A nanobody against a Nocardia DUF1330 protein

An aspartate, set in a loop near the start of the chain, placed a negative charge in a binding site otherwise rich in prolines and small residues. The site belonged to a DUF1330 domain-containing protein from Nocardia, and the binder was a nanobody. Every structure described here, and every gain, loss or lack of change, was estimated by computation rather than measured.

Target sequence: MSAYVIAHLRDAAPHPDIAEYIERLPGTFAEFGGRYLVHMKEHEVKEGSWPGNVVMIGFPGIEEARAWWDSPAYREIAPLRSRHIEGDIIMVEGVPADYAPTAAVRAIRESVAGL

Starting nanobody: QVQLVESGGGLVQAGGSLRLSCAVSGRAINSLKVGWFRQAPGKEREFVAGIRWSDGKTYVADSAKGRFTISRDNAKNSVYLQMDSLKPEDTALYYCAAKYSIFFNTNFYESQFKYWGQGTQVTVSS

In silico complex, binder last:
């Protein structure tokens, strides 16, 4: 199953470190099968609030995403972003192509019945 | 690091027009989002219109659409709010505000704006 690294990055002032981070970042995840899915695109807020921007990086699986995050190459450049940009970064495993949410629906309906 | 000075406020009859100006100084002006906010007596400050300096993209609140136009002048480092068809409800203290932004988003949350002018009063009489 694929995996996704998702960042919600708050607005920040320009800084040379940020440019260096963006330049070097693809080289750190490429050997793990990583690729950009979303970068520097304007998003639409449909409900609630999203006071920042989105970066998404796809991986072949969660083990590859974890290996990238812990890699010496990524750890070396991570401070170039984290020193200047507030944000939240998560990692999540995708579902199979034939996934149906049957178990989740059943669990919710069981919880409703217990009320 | 960023300073904002508003001008152009005053008294105007309903249906009239005013043009507010915001002179911007400081570093990396091209990386700013600049917005106009207003506060009427007894009310919370609200977003009116904004502009992303880098590409000139504008955002206008629903209450101002069709009546207010925001623009910038790169040579004078200034942002303008052209206010037409003014109503007594537009009476407020108008603030120019700015934040740095290297990302594209359409949000103008007041709490994210770090630099504020002193405000210019707009009074619309009936």

Residues are numbered sequentially along each chain, without an antibody scheme. In the starting model, the binder's CDR3 made most of the interface. It touched the target's loop from Asp11 to Pro14, a patch including Met40 and Ile85, the acidic Glu42, and the loop from Ser49 to Pro51. Each design added mutations to the best sequence so far, called the parent.

The first design combined Phe104Ser and Thr106Arg in CDR3 and was predicted to improve binding. Both original residues had rested against the target's Glu42. Ser104 only grazed that region, while Arg106 kept the contact and added a salt bridge. Removing an aromatic ring from beside a carboxylate and supplying a positive charge both make chemical sense, but their contributions could not be separated. Both mutations were carried forward.

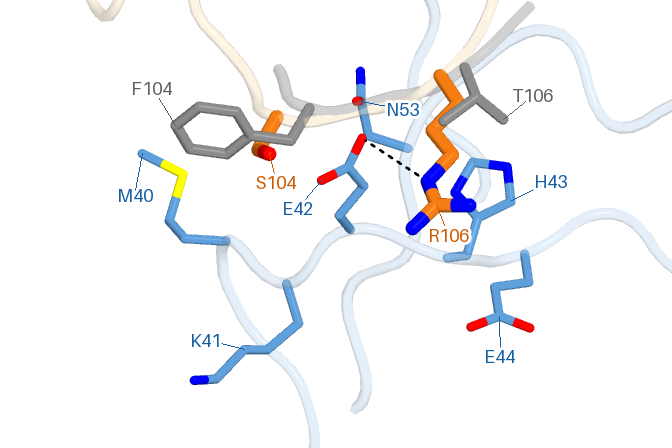
Phe104Ser and Thr106Arg near the target's Met40 to Glu44 and Asn53, with old side chains in gray, new ones in orange and target residues in blue. Dashes in these pictures mark polar contacts in a single prediction; some don't hold up in repeat predictions, and the text doesn't count them.

Tyr59Phe in CDR2, paired with Ser101Gly in CDR3, gave a predicted loss. Tyr59 had only brushed the target's Glu42, whereas Ser101 had hydrogen bonded to its Asp11. The variant could not be placed reliably on the target. Losing the serine hydroxyl seemed the likelier cause, although neither mutation was tried alone. The parent stayed.

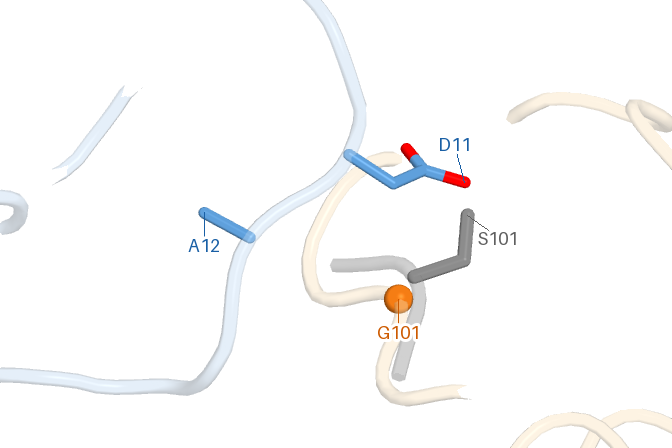
Ser101Gly beside the target's Asp11 and Ala12.

Tyr109Asp, in CDR3, was expected to hurt. The tyrosine had lain against the target's Ser49 and Pro51 and hydrogen bonded to the backbone of Trp50. No dependable binding arrangement emerged with aspartate. An aromatic ring is a good partner for proline, and a short, charged side chain probably could not cover the same surface.

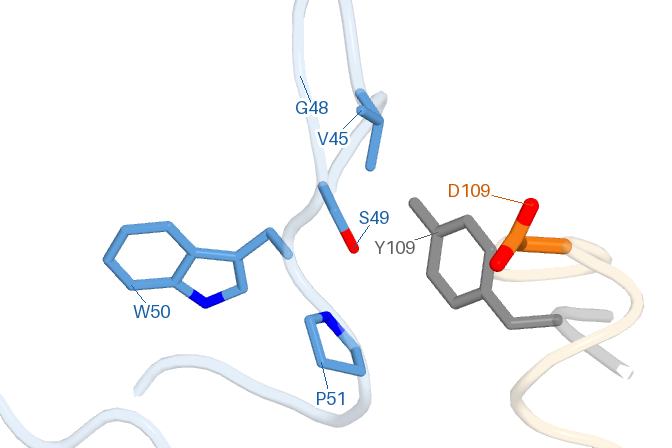
Tyr109Asp beside the target's Val45 and Gly48 to Pro51.

With Phe103Gly, also in CDR3, the prediction was impaired binding. The phenylalanine had nestled against the target's Met40, Asn53 and Ile85, a largely hydrophobic patch. The variant's position was uncertain, but glycine would be expected to leave this patch uncovered and loosen the loop. Phe103 was retained.

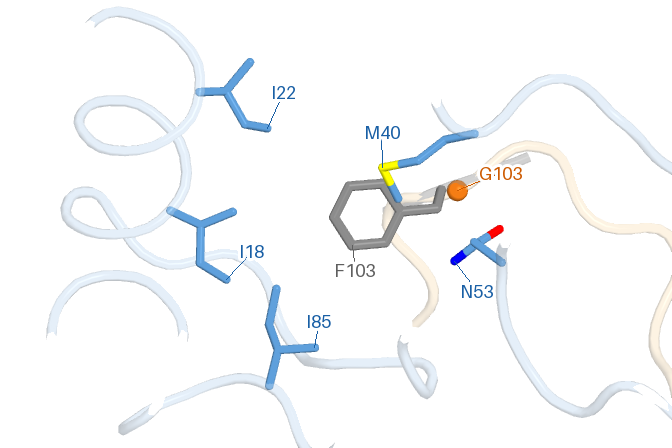
Phe103Gly among the target's Ile18, Ile22, Met40, Asn53 and Ile85.

Ser104Met and Tyr109Phe together were predicted to destabilize the complex greatly, and the model did not settle on a trustworthy pose. Methionine may have crowded the space near the target's Met40 to Glu42, which serine had touched lightly. Phenylalanine kept the ring at 109 but lacked the hydroxyl for bonding to the target's Trp50 backbone. Either or both could have been responsible.

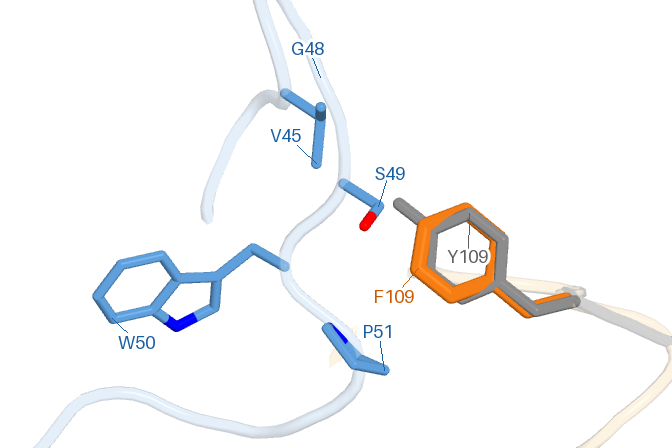
Tyr109Phe, with the variant laid onto the earlier design's pose, near the target's Val45 and Gly48 to Pro51.

The pairing of Tyr59Ala with Ser104Val left predicted binding about the same. Ala59 had no consistent contact, while Val104 sat more closely against the target's Met40, Lys41 and Glu42 than serine had. Elsewhere, the binder's Lys33 gained a salt bridge to Asp11, but its Lys57 lost one to Glu42 and its Asn105 lost a hydrogen bond to Asp11. These shifts may have cancelled out. Neither mutation was kept.

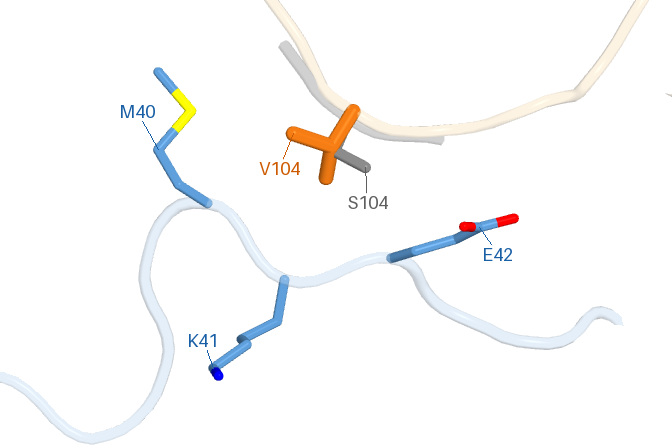
Ser104Val next to the target's Met40, Lys41 and Glu42.

Lys99Leu, near the start of CDR3, produced a predicted gain. Lysine had formed a salt bridge with the target's Asp11, and leucine simply rested against that residue. However, the binder's Lys33 in CDR1 now supplied the salt bridge, Ser104 made a backbone hydrogen bond to the target's Asn53, and Tyr109 gained contact with Trp50. Leucine plausibly let the loop seat better while another lysine met the charge. This design became the parent.

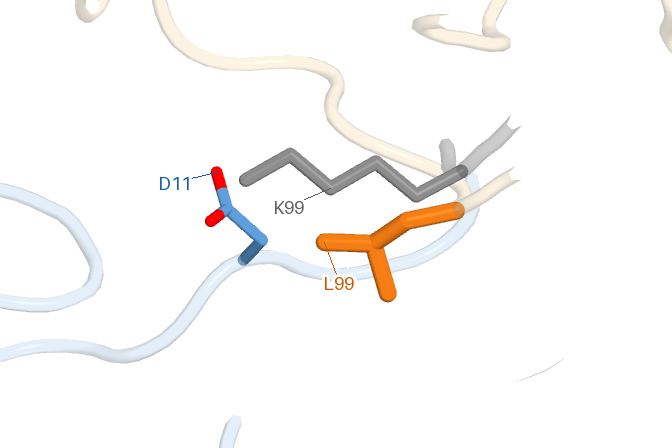
Lys99Leu beside the target's Asp11.

Asn105Gly, in the middle of CDR3, was expected to hurt severely. The asparagine had hydrogen bonded to both Asp11 and Asn53, linking two separate stretches of the target. With glycine, no convincing complex was obtained. An amide can both donate and accept hydrogen bonds, and removing it probably cost the loop a central anchor.

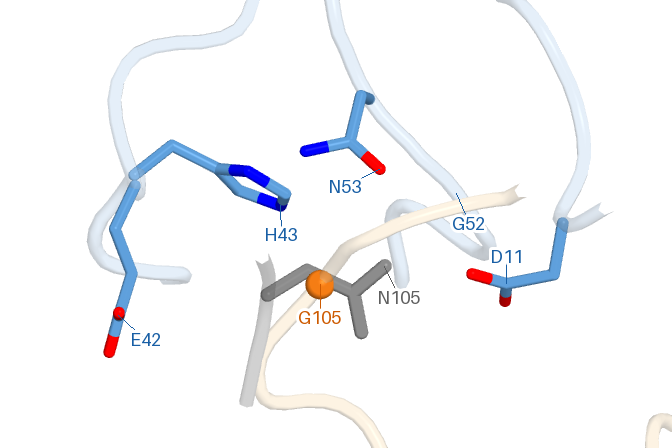
Asn105Gly, with the variant laid onto the earlier design's pose, near the target's Asp11, Glu42, His43, Gly52 and Asn53.

Gln112Thr, late in CDR3, was predicted to stabilize the complex. Glutamine had leaned on the target's Pro51, whereas threonine hardly reached it, and the binder's Asn107 lost its hydrogen bond to the Trp50 backbone. The contacts therefore did not explain the result. The mutation was carried forward into a new parent.

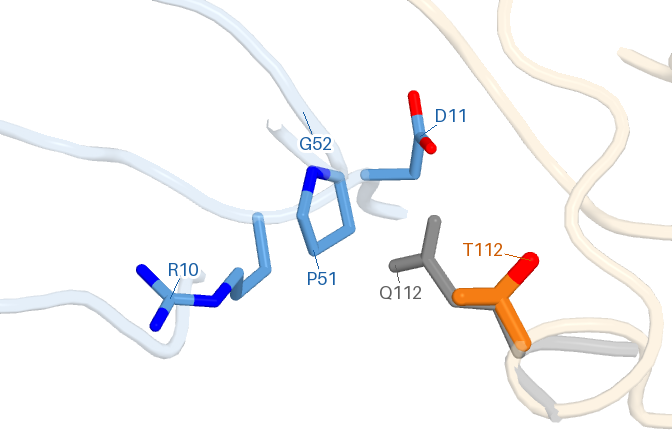
Gln112Thr near the target's Arg10, Asp11, Pro51 and Gly52.

For Tyr100Arg in CDR3, the outcome was a large predicted loss. Tyrosine had covered the target's Ala13 and Pro14, but arginine touched only Ala13. The binder's Phe103 shifted away from Ile85, and the salt bridge from Lys33 to Asp11 disappeared. A flexible, charged chain seemed a poor substitute for a flat ring on this nonpolar surface, and the disturbance spread beyond the mutated position.

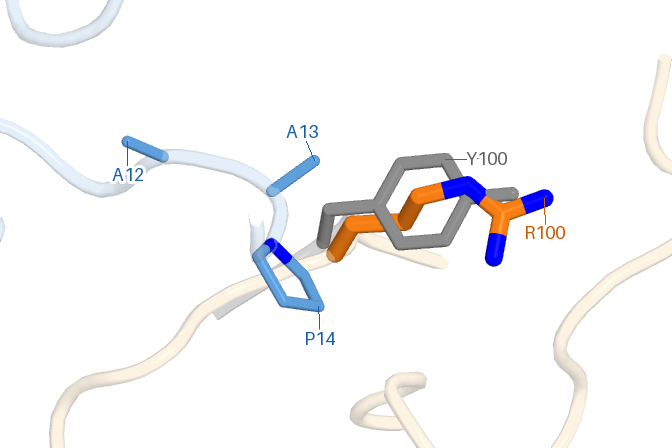
Tyr100Arg against the target's Ala12, Ala13 and Pro14.

Tyr109Gln was predicted to impair binding. In the parent, the tyrosine spanned the target's Ser49, Trp50 and Pro51 and bonded to the Trp50 backbone. Glutamine merely skimmed Ser49 and Pro51, and the backbone hydrogen bond between the binder's Ile102 and the target's Ala12 was also lost. Together with the aspartate variant, this suggested that polarity could not replace the broad ring.

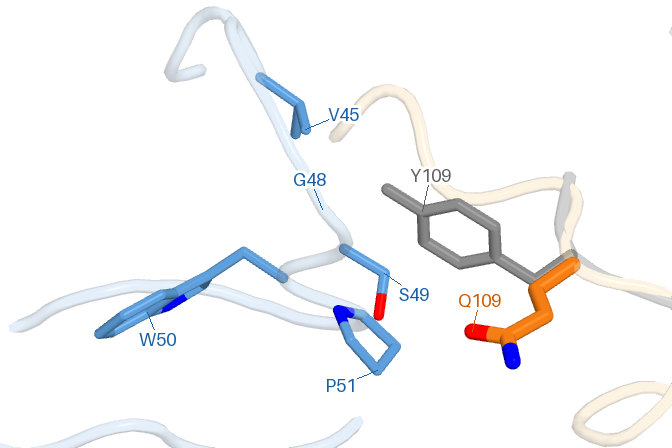
Tyr109Gln alongside the target's Val45 and Gly48 to Pro51.

Asn105His was expected to hurt greatly. Asparagine had by now bonded to the target's Asp11, Asn53 and the Gly52 backbone, and histidine preserved only the bond to Asp11. The binder's Lys33 salt bridge and Ile102 backbone bond went as well. Since both glycine and histidine fared badly, this position appeared to depend on the particular size and bonding geometry of the amide.

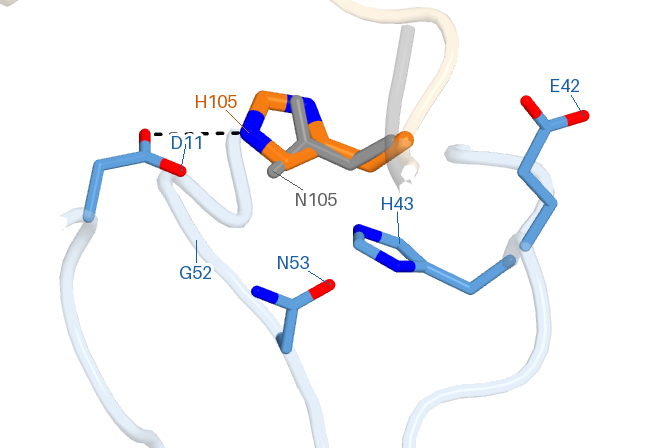
Asn105His among the target's Asp11, Glu42, His43, Gly52 and Asn53.

Arg52Tyr in CDR2 and Arg106Tyr in CDR3 jointly gave a predicted loss. In the parent, both binder arginines formed salt bridges with the target's Glu42. Tyr52 made no lasting contact, and Tyr106 lay against the glutamate without offering a charge. The binder's Ile102, Phe103 and Asn105 also lost contacts. Removing both positive partners of Glu42 was a plausible cause, though neither mutation could be singled out.

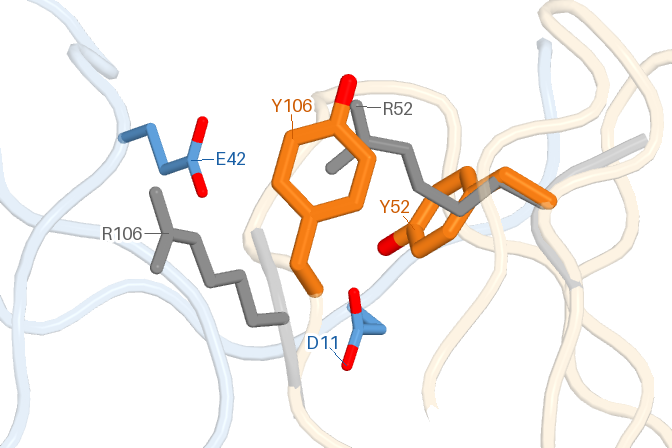
Arg106Tyr and Arg52Tyr with the target's Asp11 and Glu42.

Leu99Asp combined with Asn105Ile was predicted to destabilize the complex severely, and no reliable pose was found. Aspartate put a negative charge where leucine had touched the target's negative Asp11, while isoleucine removed the hydrogen bonding side chain at 105. Both looked unfavorable, and their effects could not be told apart.

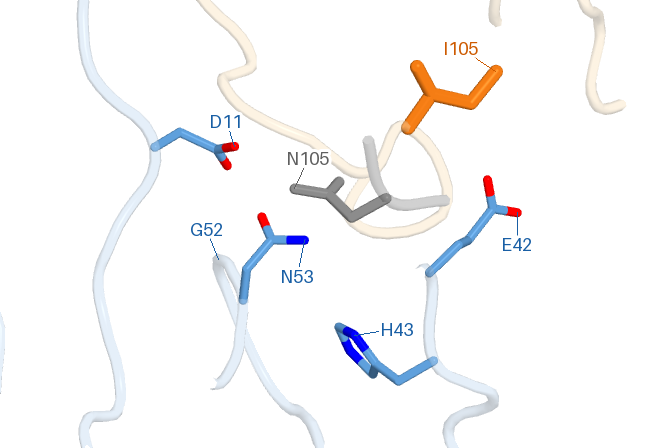
Asn105Ile, with the variant laid onto the earlier design's pose, near the target's Asp11, Glu42, His43, Gly52 and Asn53.

Arg106Asn made no appreciable difference to predicted binding. The salt bridge to the target's Glu42 gave way to faint contact with Glu42 and His43. That bridge was apparently dispensable, perhaps because the binder's Arg52 remained available to pair with the glutamate. The result also cautioned against crediting the first design's gain to the charge of Arg106. The parent was kept.

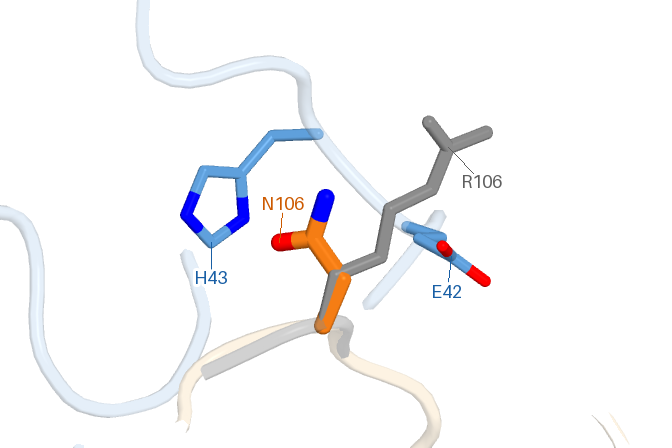
Arg106Asn beside the target's Glu42 and His43.

The best design overall carried Lys99Leu, Phe104Ser, Thr106Arg and Gln112Thr. It showed a large predicted gain over the starting nanobody, with moderate confidence in the modelled interface.

Final nanobody: QVQLVESGGGLVQAGGSLRLSCAVSGRAINSLKVGWFRQAPGKEREFVAGIRWSDGKTYVADSAKGRFTISRDNAKNSVYLQMDSLKPEDTALYYCAALYSIFSNRNFYESTFKYWGQGTQVTVSS

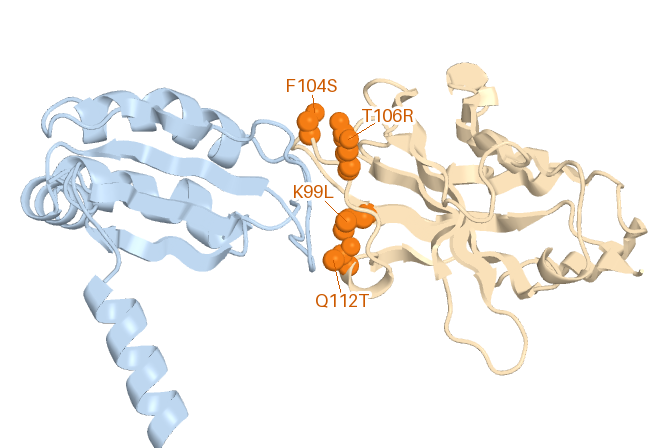
The whole final complex, with the target in pale blue, the binder in pale orange and side chains that differ from the start as orange spheres.

The predictions favored a CDR3 with a precise polar center and aromatic residues around it. At the center, the binder needed Asn105 to link the target's Asp11, Gly52 and Asn53, with Ser101 also bonding to Asp11. Around it, they favored Tyr100 on the target's Ala13 and Pro14, Phe103 on Met40 and Ile85, and Tyr109 on Ser49 to Pro51. The binder's Ile102, never varied, added nonpolar contact and a backbone bond to Ala12. The target's Asp11 and Glu42 were each paired with positive charge, from Lys33 and from Arg52 and Arg106 respectively, although 106 also accepted asparagine. Leucine was preferred to lysine at 99 and threonine to glutamine at 112, and the better designs had a small residue at 104. The changes to avoid were replacing Asn105, trading the aromatic rings at 100, 103 or 109 for tiny or polar residues, and probably placing an acid beside Asp11 or removing both arginines from Glu42.